# Nanobody design against NADH dehydrogenase [ubiquinone] 1 alpha subcomplex assembly factor 3

Target sequence, from Roseobacteraceae (possibly a single domain): MAREGQTMIGQGMQLNEVTFSEARPVDGYGPGFFRVGGVLHNGALLVTATRLSSWGGYEDSASLIALVGTVDVVFIGTGSEIAHIPTALRQKLEEAGLGVEVMNSPAACRTYNVLLSEGRRIALAVLPV

Starting nanobody, numbered sequentially rather than by an antibody scheme: QVQLVESGGGLVQPGGSLRLSCAASGFKVKNYSMGWFRQDPGKEREFVAALNPLFGTTAYADSVKGRFTISRDNAKNTLYLQMNNPKPEDTAVYYCARFQSFQGAPKEKNVAYWGQGTQVTVSS

Predicted structure:
């Protein structure tokens, strides 16, 4: 009985990354949190078909660039309202070969779920509402 | 830096064929919705064709369906427009475009980057 997506505080240890045997949709969200595969996660998230982890936001380009070769496009959710992402972040990701699509976080989650269900190679990097 | 450079325009006879190319740099064509527009002087750019790589779908203006084919070569990072059976009405400057979003309608207002354009002239 594994508790996916839970921030694990066991014996002084916290795991910020969860792996999936099957893809899990983002099935809910609210102020400061997301629900992925029925489990709540606080804060910004980075989600793929096989993994979920905390995302460091716009300053954390490294975790996104680590997905080169694994995903083709990253959907960036900007929170409750669409906003511009830093130009340097977009350029760095595009030059590394990733596609970048920017939406508000609810739209990003919905788009991610649709494309995930179609087996597309995508990632979701979302700020909470 | 995103750049789109069209080539392959020129003079073609009705019923012939011509292939336009759009060499892209600064991004991978496999990761973005792209398309072709065309323009007569003094008018808005008119949609011709678009390709959405995430959904594997294409769209065409009614005026070119069955005659024009949009395609890409991911290894060459190049978008193409194959123009078969062109008509004098197809005479225009043709522009390569990268769209802002995968899910927007293929309209001029939804284009993020344009090429410089290449002239196609279909002689009578």
């Amino acid at each position: 009985m594994a508790r996916e997506g839970q921030t694990m505080i066991g014996q002084g240890m916290q795991l910020n990354e969860v792996t999936f045997s099957e893809a899990r949709p983002v099935d809910g969200y609210g102020p400061g949190f997301f629900r992925v595969g029925g489990v709540l996660h606080n804060g910004a998230l980075l989600v793929t078909a096989t993994r979920l982890s905390s995302w460091g936001g716009y300053e954390d380009s490294a975790s996104l660039i680590a997905l080169v070769g694994t995903v083709d496009v990253v959907f960036i959710g900007t929170g409750s309202e669409i906003a511009h992402i830093p130009t340097a972040l977009r350029q760095k990701l595009e030059e590394a070969g990733l596609g970048v699509e920017v939406m508000n976080s609810p739209a990003a989650c919905r788009t991610y779920n649709v494309l995930l269900s179609e087996g597309r190679r995508i990632a979701l990097a979302v700020l909470p509402v | 830096q995103v750049q789109l450079v069209e080539s392959g325009g020129g003079l073609v006879q009705p019923g012939g064929s011509l292939r336009l190319s759009c060499a892209a740099s600064g991004f991978k064509v496999k990761n973005y919705s792209m398309g072709w527009f065309r323009q007569d002087p003094g008018k808005e750019r008119e949609f011709v064709a678009a390709l959405n790589p995430l959904f594997g779908t294409t769209a065409y203006a009614d005026s070119v369906k069955g005659r024009f084919t949009i395609s890409r070569d991911n290894a060459k990072n190049t978008l193409y427009l194959q123009m078969n059976n062109p008509k004098p009405e197809d005479t225009a400057v043709y522009y390569c475009a990268r769209f802002q979003s995968f899910q927007g309608a293929p309209k001029e207002k939804n284009v993020a980057y344009w090429g410089q354009g290449t002239q196609v002239t279909v002689s009578s």

All structures and outcomes here are computed predictions, and no binding has been measured.

## The CDR loops around target Asp72, Glu94 and Leu115

The first round puts arginine in place of the binder's Asn31 and tyrosine in place of its Phe102. Asn31, in CDR1, hydrogen-bonds to the backbone of target Asp72 and Gly97 and touches Val73 and Gly99. Phe102, in CDR3, lies against target Phe75 and Glu101, with a backbone hydrogen bond to the latter. Predicted affinity decreases sharply, and no reliable binding mode emerges. Arginine may be too long for asparagine's niche, but this round cannot separate the two replacements.

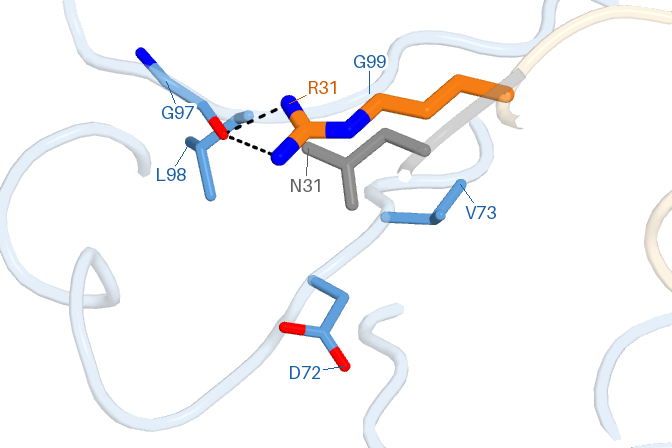
Arginine in place of Asn31 near target Asp72, Val73, Gly97, Leu98 and Gly99, with the old side chain gray, the new one orange and the target blue. Here and below, any dashes link polar atoms that lie close in one sampled model; the text follows the consensus of the predictions, so the two can differ.

Next comes glutamine in place of Arg98, a CDR3 residue that forms a salt bridge with target Glu94 while sitting near the like-charged Arg90. The replacement is predicted to destabilize the complex severely, leaving its arrangement uncertain. The salt bridge is probably worth more than the neighboring repulsion costs.

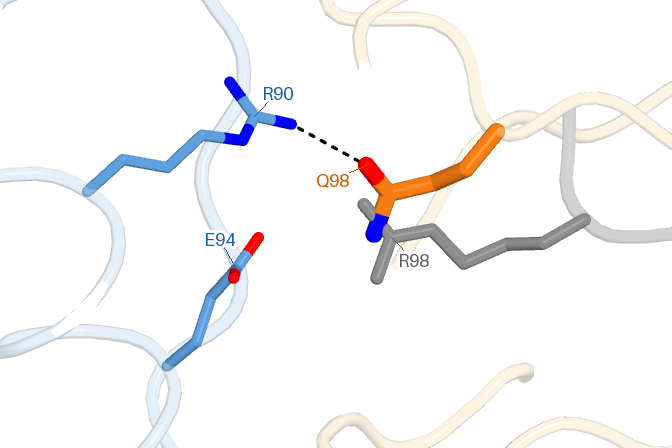
Glutamine in place of Arg98, with target Arg90 and Glu94.

Round three tries aspartate in place of Phe55 in CDR2. The ring rests on target Leu115 and Glu118, and the backbone hydrogen-bonds to Arg120. A large decrease in predicted affinity follows, with no dependable placement of the binder. Aspartate likely gives up hydrophobic cover of the leucine while bringing negative charge toward the glutamate.

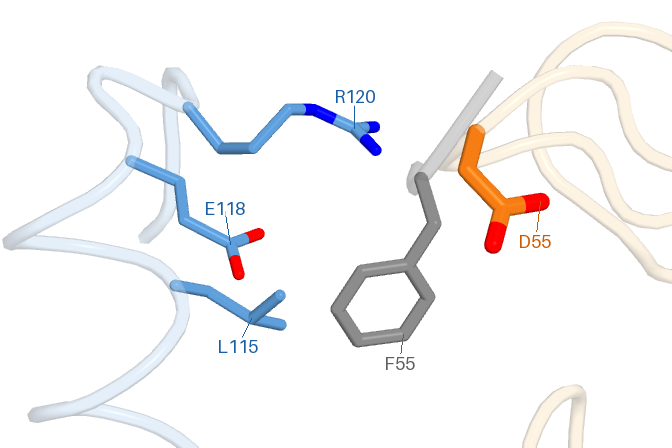
Aspartate in place of Phe55, with target Leu115, Glu118 and Arg120.

Round four has aspartate in place of Asn31, the binder's link to the backbone of target Asp72 and Gly97. Predicted affinity decreases steeply, and the binding geometry is unresolved. Although similar in size, aspartate cannot donate hydrogen bonds to backbone carbonyls and may be repelled by Asp72. The starting design remains the current lead.

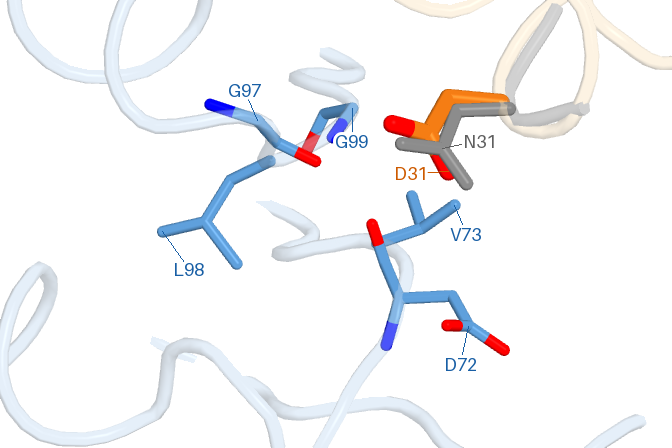
Aspartate in place of Asn31, overlaid on the earlier design's pose, with target Asp72, Val73, Gly97, Leu98 and Gly99.

## CDR2 beside target Val73

Round five combines phenylalanine in place of Leu54 with alanine in place of Gly104. Leu54 touches target Val73 and makes a backbone hydrogen bond to Arg120, while Gly104, in CDR3, has no lasting contact. Predicted affinity increases, and this variant becomes the current lead. Phe54 keeps the same partners and Ala104 gains none, so the contacts do not explain the gain. The ring may fill space better or alanine may steady its loop, but neither is tested alone.

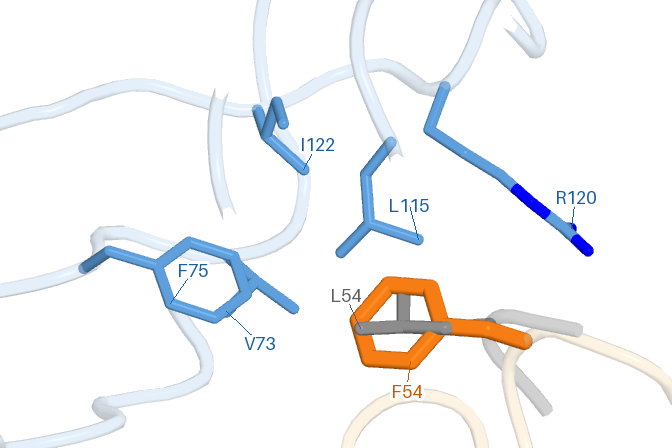
Phenylalanine in place of Leu54, with target Val73, Phe75, Leu115, Arg120 and Ile122.

The next round pairs glutamine in place of Lys28, which leans on target Gly97 from CDR1, with tyrosine in place of Phe54, the neighbor of target Val73. Together they are predicted to destabilize the complex greatly, and the binder finds no convincing position. The cause could be a hydroxyl in greasy surroundings, the loss of lysine's charge near an acidic surface, or both.

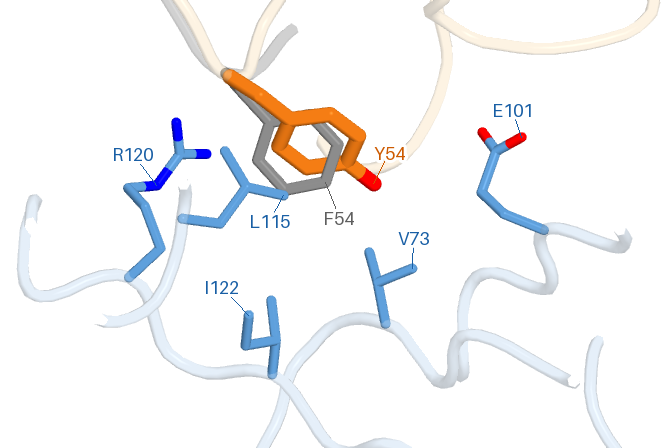
Tyrosine in place of Phe54, with target Val73, Glu101, Leu115, Arg120 and Ile122.

## CDR3 along target Glu101 and Glu94

Round seven places phenylalanine in place of Gln103, which only grazes target Thr111. Predicted affinity increases substantially, making this the current lead. The new ring nestles against target Phe75, Glu101, Met103 and Thr111, probably burying a largely nonpolar patch that glutamine leaves unused. The binder's Phe102 shifts from target Phe75 to Val73, and its Asn31 loses close contact with target Asp72 and Val73.

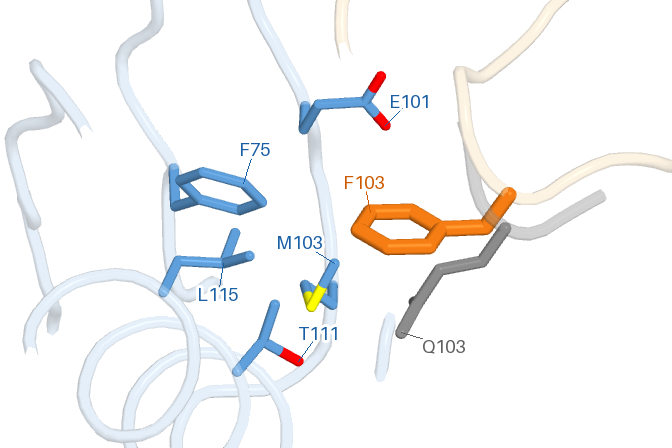
Phenylalanine in place of Gln103, with target Phe75, Glu101, Met103, Thr111 and Leu115.

Methionine in place of Arg98 follows, at the salt bridge to target Glu94 beside Arg90. The complex is predicted to be strongly destabilized, with no trustworthy structure. Polar glutamine and nonpolar methionine fare alike here, which suggests that the positive charge matters.

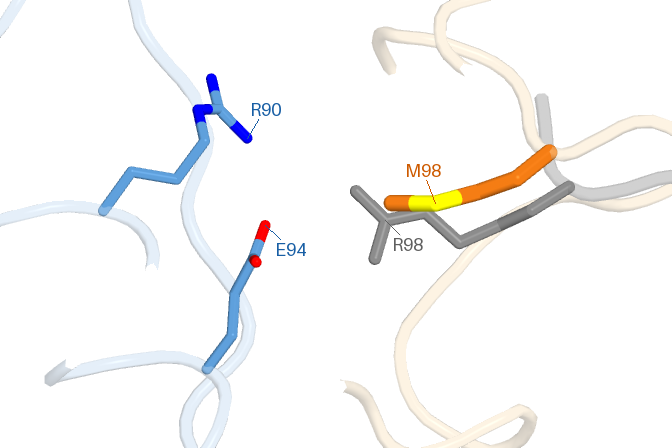
Methionine in place of Arg98, with target Arg90 and Glu94.

Round nine tests tyrosine in place of Phe102 on its own. The phenylalanine now touches target Val73 and Glu101 and still makes its backbone hydrogen bond to Glu101. Predicted affinity decreases markedly. Tyrosine retains those contacts, but the binder's Ser101 loses its hydrogen bond to target Glu101, and Phe103 loses contact with the same residue. Accommodating the hydroxyl may displace the loop, and could also have contributed to the first round's result.

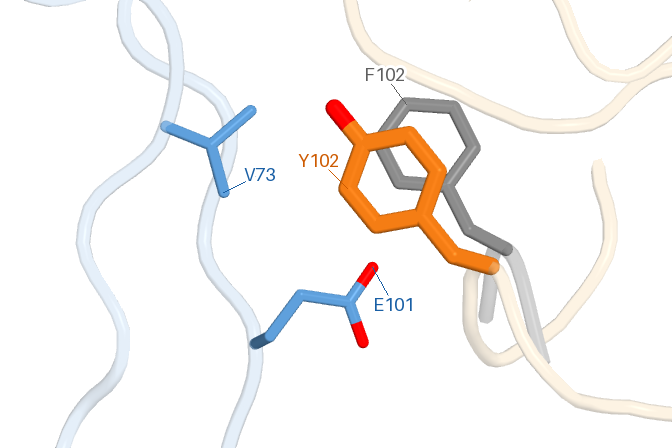
Tyrosine in place of Phe102, with target Val73 and Glu101.

With histidine in place of Phe102, a different ring faces target Val73 and Glu101. This replacement is predicted to destabilize the complex, though less than tyrosine does. The backbone hydrogen bond survives, but the side chain no longer settles against either residue. The site seems to prefer a nonpolar occupant.

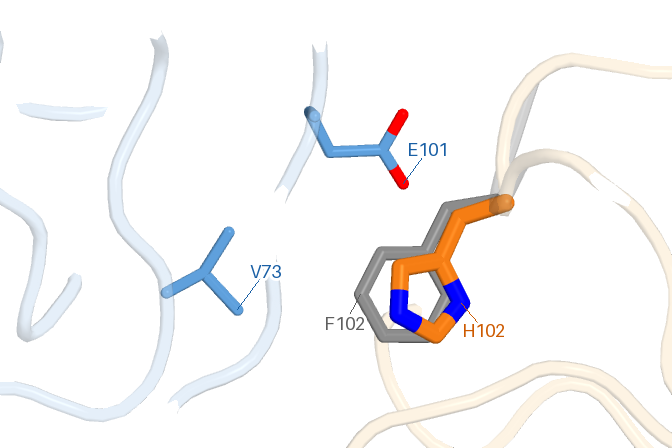
Histidine in place of Phe102, with target Val73 and Glu101.

Round eleven introduces valine in place of Phe103, whose ring spans target Phe75, Glu101, Met103 and Thr111. There is a large decrease in predicted affinity, and the docking becomes uncertain. Valine is hydrophobic but probably too short to cover this patch.

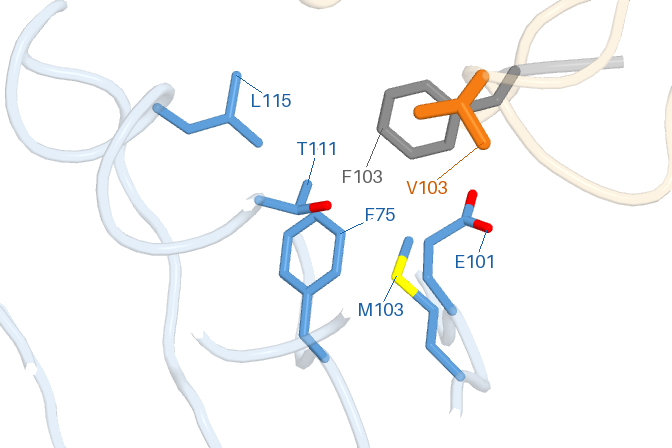
Valine in place of Phe103, with target Phe75, Glu101, Met103, Thr111 and Leu115.

## CDR1 against target Glu94 and Glu95

Round twelve brings leucine in place of Gly26 and glutamate in place of Tyr32. Gly26 just brushes target Glu94 and Glu95. Tyr32 lies against target Glu94 and Gly99 and hydrogen-bonds to Glu94 and the Val100 backbone. The pair is predicted to destabilize the complex heavily, and no credible pose results. Trading a well-connected ring for an acid beside Glu94 is a plausible cause, although leucine may also disturb the loop.

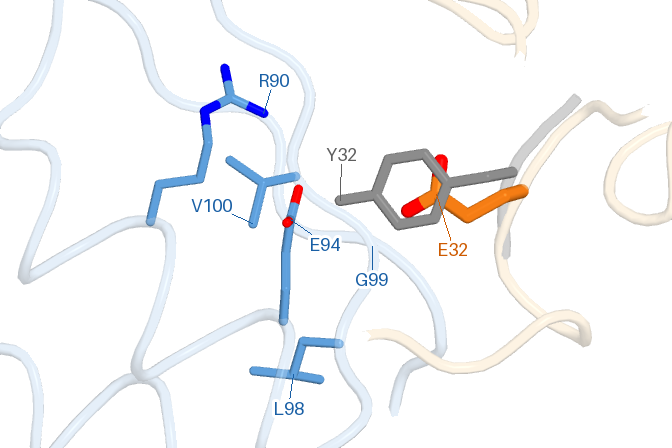
Glutamate in place of Tyr32, with target Arg90, Glu94, Leu98, Gly99 and Val100.

The following round has only aspartate in place of Gly26, at the fringe of target Glu94 and Glu95. Predicted affinity decreases. The aspartate presses against Glu95, and the binder's Gln1 loses its backbone hydrogen bond to that residue. Repulsion between the two acids is the likely reason.

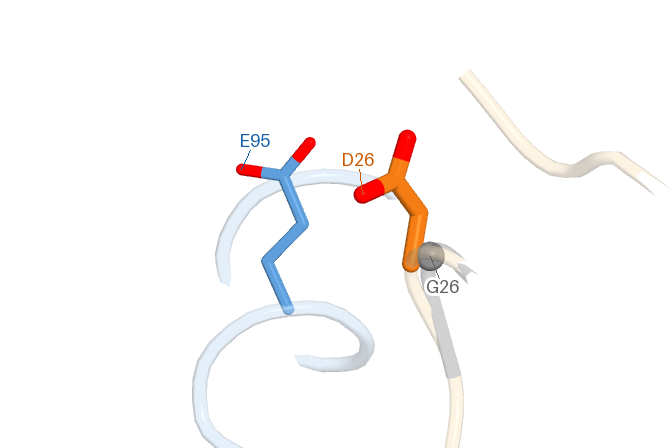
Aspartate in place of Gly26, with target Glu95.

## CDR3 over target Phe75 and Val73

Round fourteen uses alanine in place of Phe103, the ring contacting target Phe75, Glu101, Met103 and Thr111. Predicted affinity decreases by a wide margin. Alanine makes no steady contact, and the binder's Asn31 and Phe102 regain their earlier partners. Phe102 also leaves target Val73, while Phe54 loses touch with target Leu115 and Ile122. The large ring therefore appears both to cover its own patch and to help seat the neighboring loops.

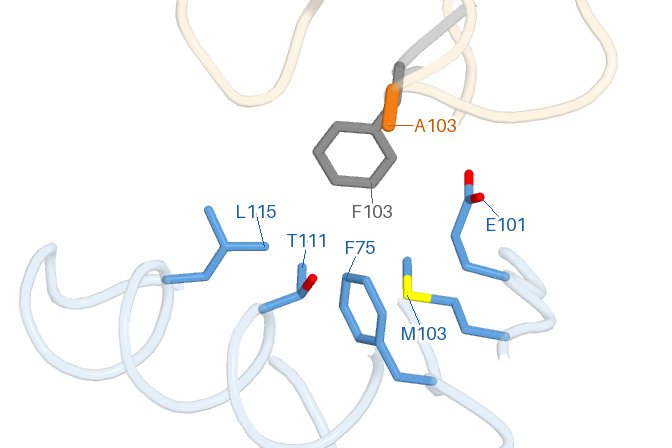
Alanine in place of Phe103, with target Phe75, Glu101, Met103, Thr111 and Leu115.

Round fifteen puts leucine in place of Phe102, against target Val73 and Glu101. The replacement is predicted to stabilize the complex, and the variant becomes the current lead. Leucine keeps both contacts and the backbone hydrogen bond, so contacts alone do not account for the gain. A compact nonpolar side chain may fit more easily beside the binder's Phe103.

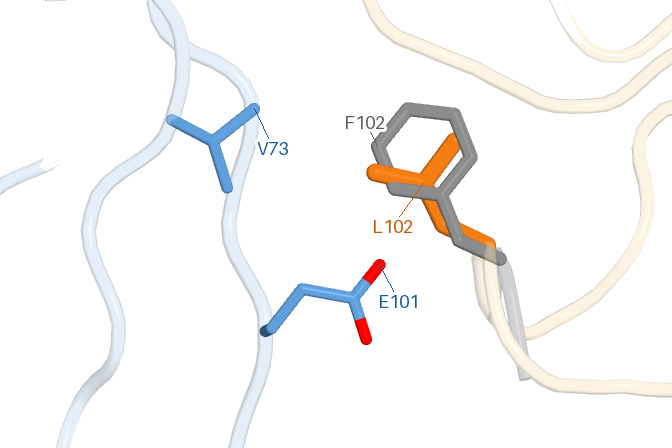
Leucine in place of Phe102, with target Val73 and Glu101.

## The interface as a whole

The best design overall carries Phe54, Leu102, Phe103 and Ala104. Its predicted affinity is far above that of the starting nanobody, and its interface is modelled with confidence.

Its sequence is: QVQLVESGGGLVQPGGSLRLSCAASGFKVKNYSMGWFRQDPGKEREFVAALNPFFGTTAYADSVKGRFTISRDNAKNTLYLQMNNPKPEDTAVYYCARFQSLFAAPKEKNVAYWGQGTQVTVSS

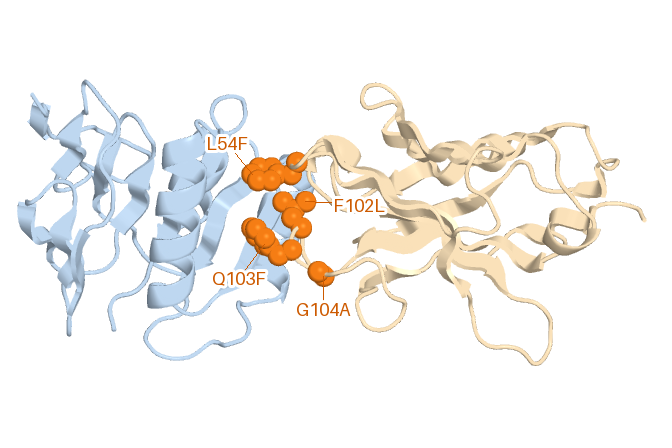
The whole final complex, with the target pale blue, the binder pale orange and side chains that differ from the start as orange spheres.

The predictions favor nonpolar cover of the target's hydrophobic surface. Binder position 103 wants a large ring over target Phe75, Met103 and Thr111, while position 102 does best with leucine beside target Val73. Phenylalanine suits position 55 and is compatible with position 54, where it reaches target Val73, Leu115, Arg120 and Ile122, though its benefit is not separated from that of Ala104.

Around this core, the predictions favor keeping the binder's Arg98 paired with target Glu94 and the hydrogen-bonding amide of Asn31. The binder's Tyr32 also bonds to target Glu94, its Lys30 to Asp72 and its Ser101 to Glu101, but none is tested individually. The predictions argue against acids at binder positions 26, 31 and 55, neutral residues at 98, polar rings at 102 and small side chains at 103.